# Reshaping a nanobody against YbaQ

A lysine on a loop, beside a run of hydrophobic side chains, marked our site on the HTH-type transcriptional regulator YbaQ from Sulfurospirillum diekertiae. Structures and outcomes here were computed, so every verdict on binding comes from a modelled interface and none from measurement.

The target: MKMMHREPTHPGVFLEEDYFKPLGLTHEEAAKLLGIDISMLEALLQKELRVSQELAMRLERVFKTEWEFWVNAQRAYDVWRQNQINTNTKV

The starting nanobody: EVQLVESGGGLVQTGGSLRLSCTASGSISDLVMMGWYRQVPGTQYELVAGIFSNGGKKYEDSVKGRFTISRDNAKNTLYLQMNSLKPEDTGMYYCAGFLAPIRGFSWGQGTQVTVSS

Predicted complex (target, then binder):
Amino acid sequence: MKMMHREPTHPGVFLEEDYFKPLGLTHEEAAKLLGIDISMLEALLQKELRVSQELAMRLERVFKTEWEFWVNAQRAYDVWRQNQINTNTKV
Amino acid sequence: EVQLVESGGGLVQTGGSLRLSCTASGSISDLVMMGWYRQVPGTQYELVAGIFSNGGKKYEDSVKGRFTISRDNAKNTLYLQMNSLKPEDTGMYYCAGFLAPIRGFSWGQGTQVTVSS
């Protein structure tokens, strides 16, 4: 279960590159579609907010990709990030 | 994958109306978004109107209040009701569906809309 070396794609990067850009969605339009505050969406896109199960279910309703994909992408990023922190803090 | 076939284009006078239809070979409820695009001179496609799987809609500003996008999931059909047509609405209109990021868009062959003065 260990991420070995490559930064996994953060859920926010998937949203921006794979959905918003191809679909021509502004962040305001996307936040409206998802029913969330634009500040919350922008925090996610900057990797400053974790995808909760509730947010993942909203993403599924709008973008069809199952909520588990979003949660698992977030978990993969979290594991990789923790490994980077652990490597940097070892004596 | 989905195949899309447009119909309903034609020649109409300024102020007139047309209704475009797009029939899909498979279920449209599986698509993230279906929409109508028109070709902008110089190779760009412009989203005219889109409808998302949750029912949310997006319109280009120049068509708001004049065009209405709708769908019938049981018939796998997307519609565009175009009212108060103007000469600048003239163009090739394409139905498009977005299934997934890797698969990208599926496009129809287009239907010509021509608005005479």
């Amino acid at each position: 279960m260990k991420m070995m070396h490559r930064e996994p794609t953060h859920p926010g990067v998937f949203l921006e590159e794979d959905y918003f850009k191809p679909l021509g969605l502004t962040h305001e339009e996307a936040a409206k579609l998802l029913g969330i505050d634009i500040s919350m969406l922008e925090a996610l896109l900057q990797k400053e907010l974790r995808v909760s199960q509730e947010l993942a279910m909203r993403l599924e309703r709008v973008f069809k990709t199952e909520w588990e994909f979003w949660v698992n992408a977030q978990r993969a990023y979290d594991v990789w990030r923790q490994n980077q922190i652990n490597t940097n803090t070892k004596v | 994958e989905v195949q899309l076939v447009e119909s309903g284009g034609g020649l109409v006078q300024t102020g007139g109306s047309l209704r475009l239809s797009c029939t899909a070979s498979g279920s449209i409820s599986d698509l993230v978004m279906m929409g109508w695009y028109r070709q902008v001179p110089g190779t760009q496609y412009e989203l005219v109107a889109g409808i998302f799987s949750n029912g949310g809609k997006k319109y280009e500003d120049s068509v708001k209040g004049r065009f209405t996008i709708s769908r019938d999931n049981a018939k796998n059909t997307l519609y565009l009701q175009m009212n108060s047509l103007k000469p600048e609405d003239t163009g090739m209109y394409y139905c498009a569906g977005f299934l997934a990021p890797i698969r990208g868009f599926s496009w129809g062959q287009g239907t010509q809309v021509t608005v005479s003065s």

Numbering runs sequentially along each chain, without an antibody scheme. That lysine was the target's K64, and its hydrophobic neighbours included Y19, L23, L25, L33 and F63. Each variant was built on, and compared with, the best design so far, the incumbent.

1. As a result of S29->W in CDR1, predicted affinity was neither gained nor lost. Tryptophan kept serine's backbone hydrogen bond to the target's K64 and added no packing, which suggests the side chain mattered little. The incumbent stayed.

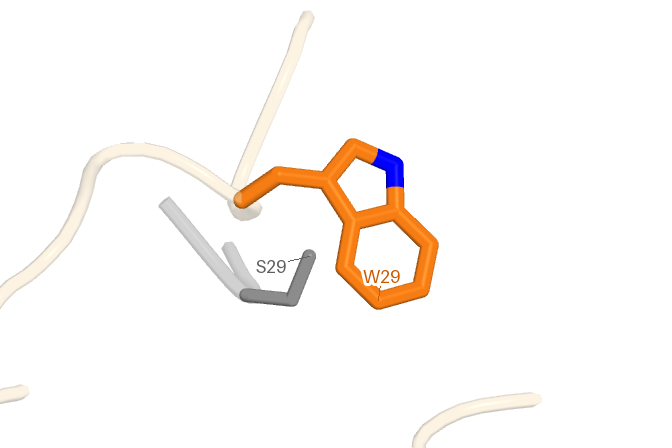
S29->W, with no target residue near enough to draw; close-ups show old side chains in gray, new ones in orange and target residues in blue. Only one of the repeated predictions is pictured each time, with dashes for its possible hydrogen bonds; only those that persist from model to model count as bonds in the text.

2. Together, V32->Y in CDR1 and F52->Y and G56->S in CDR2 strongly disfavored predicted binding. The binder's V32 had rested against the target's F63 and K64, and F52 against its L25 and L33. The variant could not be placed reliably, so no single substitution could be blamed.

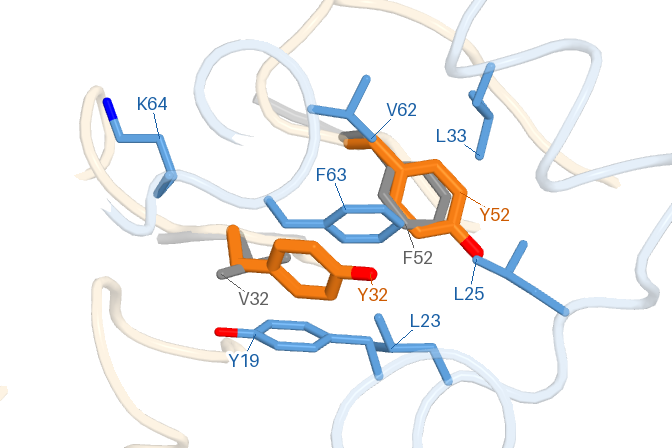
F52->Y and V32->Y, laid onto the earlier pose, with target residues including L25, L33, F63 and K64.

3. Predicted binding under G56->F was improved. Glycine had only grazed the target's L33, whereas the ring lay against its E29, K32 and L33. Burying that leucine and the carbon stems of the charged residues probably outweighed the hydrogen bonds lost by the binder's S29 and S53. This became the incumbent.

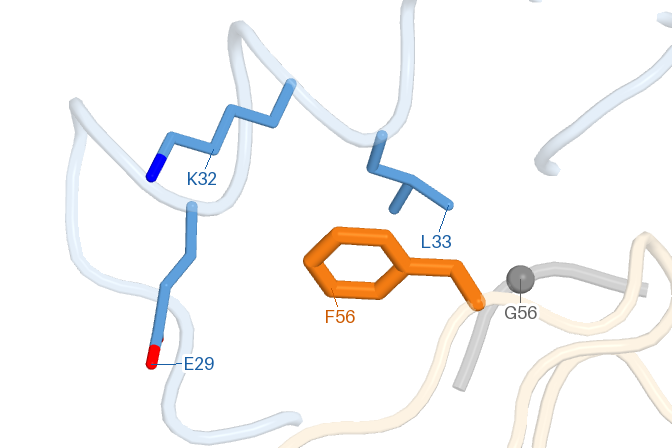
G56->F with the target's E29, K32 and L33.

4. As a result of P101->R in CDR3, predicted affinity was gained, and the substitution was kept. Proline had touched the target's D18 and Y19, yet arginine found no lasting partner. The benefit seemed indirect: perhaps freed from proline's constraint, the loop brought A100 against the target's K64 and R103 into a salt bridge with its D18.

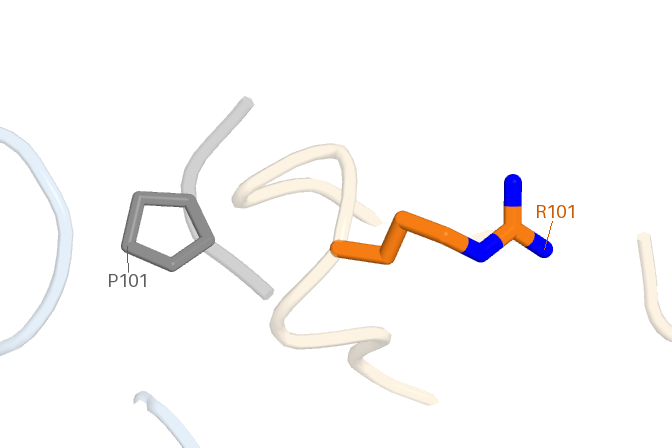
P101->R, with the old binder laid onto the new pose and no target residue near enough to draw.

5. Combining D30->S, S53->N and R103->T strongly disfavored predicted binding. Binder positions 30 and 53 stayed marginal, but threonine gave up R103's packing on the target's F14, D18 and Y19, along with the salt bridge. That loss was a plausible cause, although the binder's R101 took over the pairing with D18.

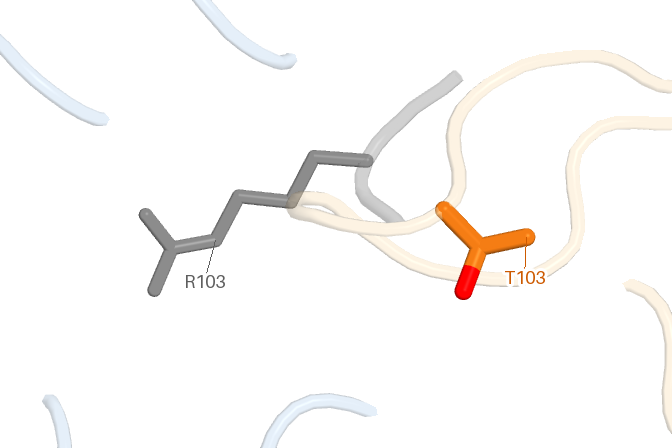
R103->T, with the old binder laid onto the new pose and no target residue near enough to draw.

6. Predicted binding under N54->D in CDR2 was preserved. Both side chains merely brushed the target's L33, and the new charge found no partner. The incumbent kept its asparagine.

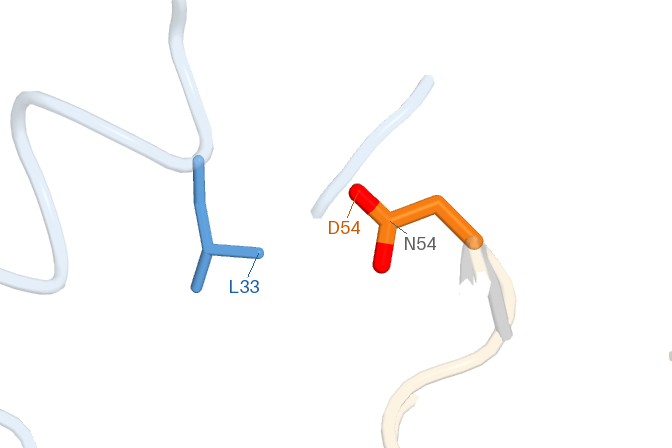
N54->D beside the target's L33.

7. As a result of F98->Y in CDR3, predicted affinity neither rose nor fell appreciably. Tyrosine retained the packing on the target's Y19 and L23, reached its P22 and hydrogen-bonded to its D18 backbone. The cost of taking a hydroxyl out of water may have offset these additions. Phenylalanine stayed.

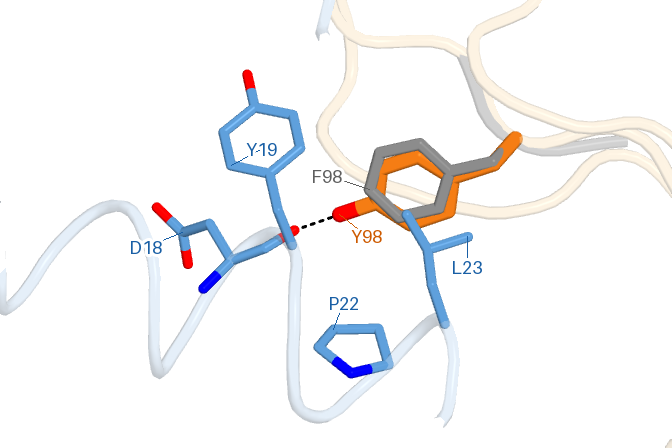
F98->Y with the target's D18, Y19, P22 and L23.

8. F98->I strongly disfavored predicted binding, and no dependable pose emerged. Isoleucine is hydrophobic too, but shorter and branched, so it presumably could not cover the target's Y19 and L23 as a flat ring had.

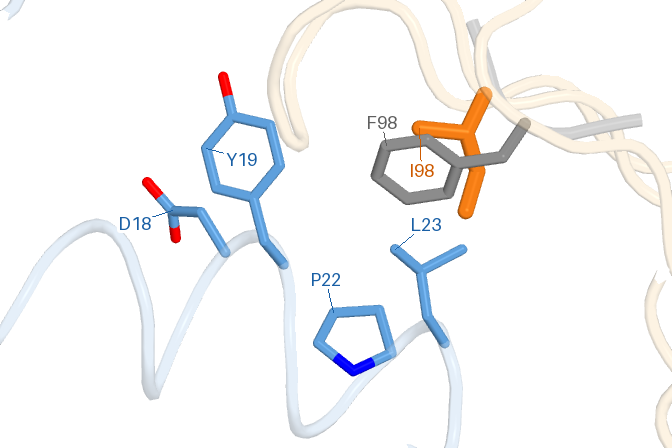
F98->I with the target's D18, Y19, P22 and L23.

9. Predicted binding under F56->L, R103->S and F105->W was severely impaired. Leucine held the target's L33 but let go of its E29, and serine touched D18 without a salt bridge. Tryptophan stayed on the target's L23 and traded packing on P22 for a hydrogen bond to its backbone. The shrunken contacts offered a likely explanation, though none was tested alone.

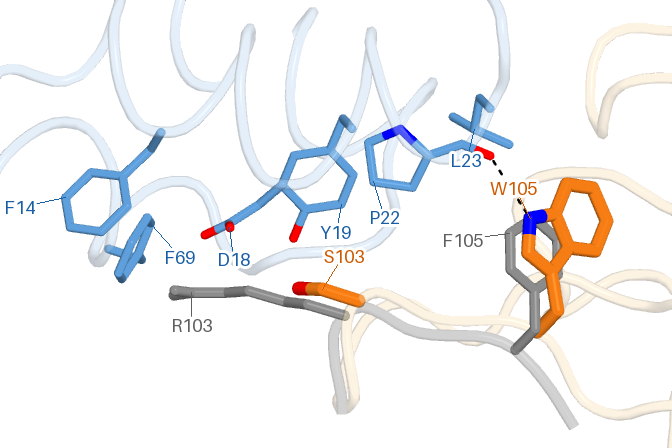
R103->S and F105->W with target residues including D18, P22 and L23.

10. As a result of F98->V, much predicted affinity was lost, and the complex could not be modelled with confidence. With tyrosine tolerated and both branched residues costly, the target's Y19 and L23 appeared to need an aromatic partner here.

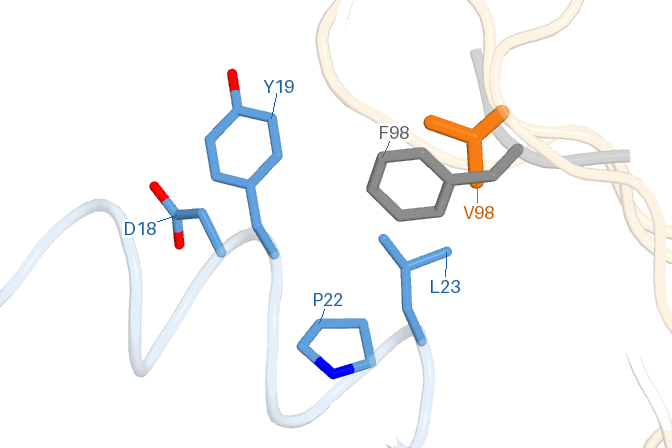
F98->V with the target's D18, Y19, P22 and L23.

11. Together, F56->Y, F98->I and R103->Y strongly disfavored predicted binding, leaving no trustworthy pose. F98->I had done as much alone, so this variant told us little about either tyrosine.

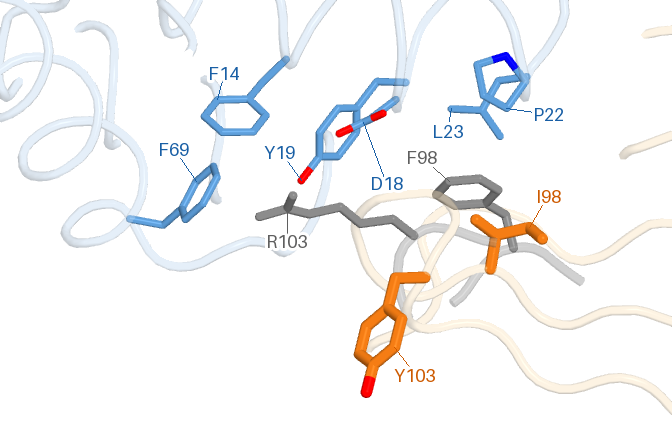
R103->Y and F98->I with target residues including F14, D18, Y19 and L23.

12. Predicted binding under V32->Y alone was severely impaired. Tyrosine kept valine's contacts with the target's F63 and K64 and reached its Y19. However, the binder's F98 lost its packing on Y19, R103 on D18 and F105 on P22. The larger ring seemed to crowd CDR3 out of place.

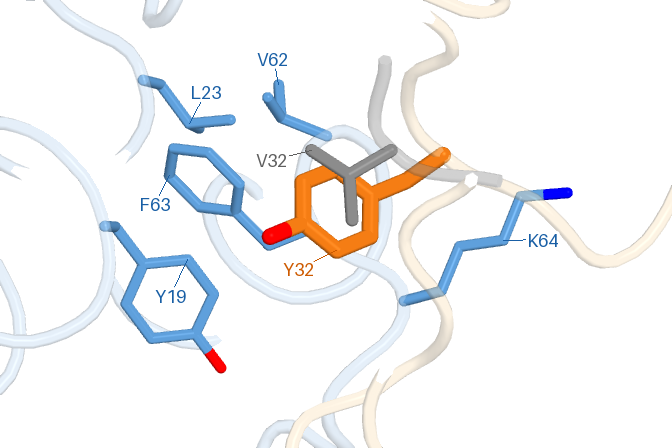
V32->Y with target residues including Y19, F63 and K64.

13. As a result of D30->S and N54->V, predicted affinity was gained, and both were carried forward. Serine, like aspartate, hardly met the target's K64. Valine settled against its R61 and V62, where asparagine had only skimmed L33. This nonpolar packing was the likelier source of the gain, although the substitutions were not separated.

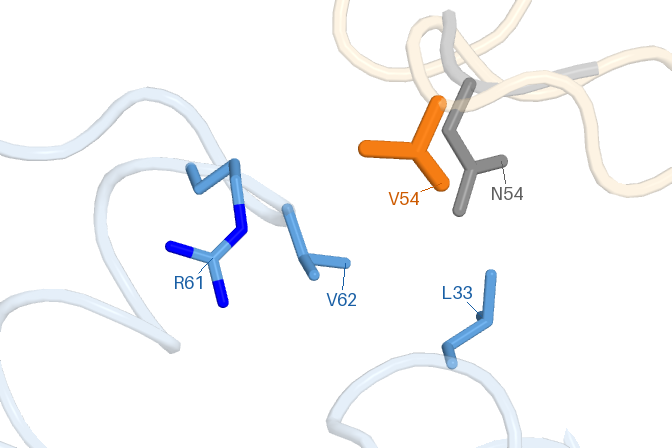
N54->V with the target's L33, R61 and V62.

14. F52->I strongly disfavored predicted binding. Phenylalanine had spanned the target's L23, L25 and L33, while isoleucine reached only L33. A ring's breadth seemed necessary to cover this leucine patch.

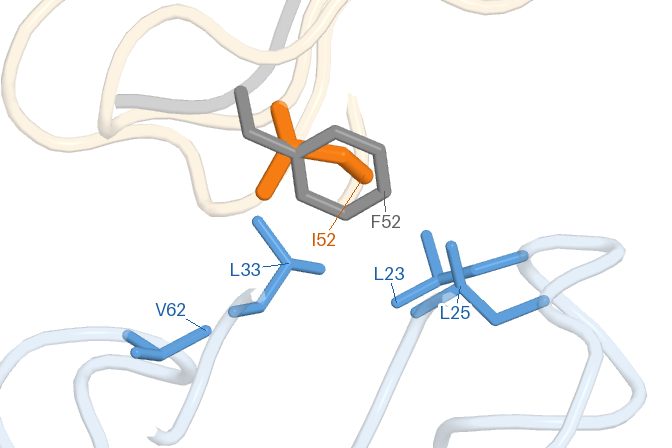
F52->I with the target's L23, L25, L33 and V62.

15. Predicted binding under S53->D was preserved. Serine had made only glancing contacts, whereas aspartate formed a salt bridge with the target's K64, and the binder's S29 regained its backbone hydrogen bond there. Exposed charge pairs often gain little over their interactions with water, which may explain the tie. The incumbent stayed.

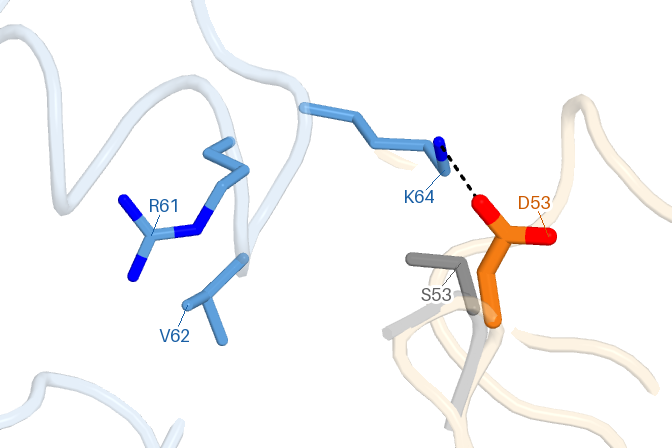
S53->D with the target's R61, V62 and K64.

16. As a result of L31->F, S53->D and K58->L, predicted affinity was gained, and all were kept. Binder position 31 remained at the fringe, and D53 again paired with the target's K64. Leucine exchanged lysine's salt bridge to the target's E29 and hydrogen bond to its G24 backbone for packing on L25 and E29. Since S53->D alone had been neutral, this extended hydrophobic cover was a reasonable, but unproven, explanation.

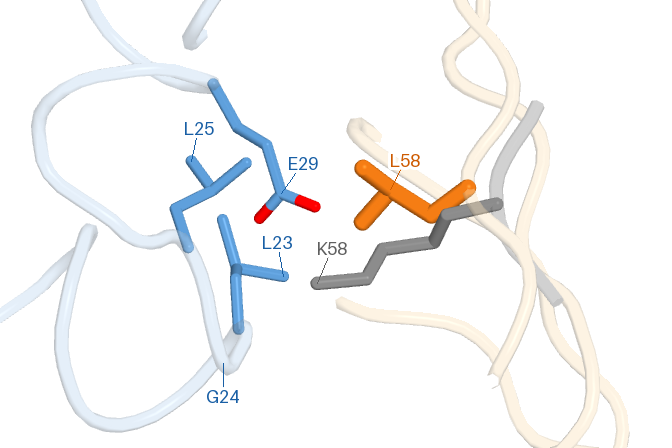
K58->L with the target's L23, G24, L25 and E29.

That last variant was the best overall, with a confidently modelled interface and far better predicted binding than the start. It carried D30->S, L31->F, S53->D, N54->V, G56->F, K58->L and P101->R.

The final nanobody: EVQLVESGGGLVQTGGSLRLSCTASGSISSFVMMGWYRQVPGTQYELVAGIFDVGFKLYEDSVKGRFTISRDNAKNTLYLQMNSLKPEDTGMYYCAGFLARIRGFSWGQGTQVTVSS

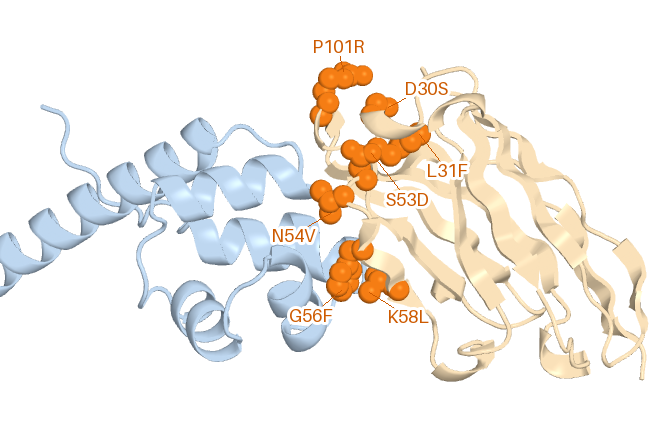
The final complex, with the target pale blue, the binder pale orange and side chains that differ from the start as orange spheres.

So what did this target want? The predictions favored broad hydrophobic cover, with aromatic rings at binder position 52 over the target's L23, L25 and L33, at 56 over its E29, K32 and L33, and at 98 over its Y19 and L23. The binder's M33 and F105 also covered L23. Nonpolar V54 and L58 suited the edges, though each arrived with other substitutions.

Among charges, the predictions favored keeping the binder's R103 opposite the target's D18, a pairing that appeared once arginine replaced P101, although R103 was never changed alone. The binder's D53 complemented the target's K64 without a clear gain by itself. The things to avoid were short, branched side chains at binder positions 52 and 98, and a bulky ring at 32, where compact valine fitted against the target's F63 and K64.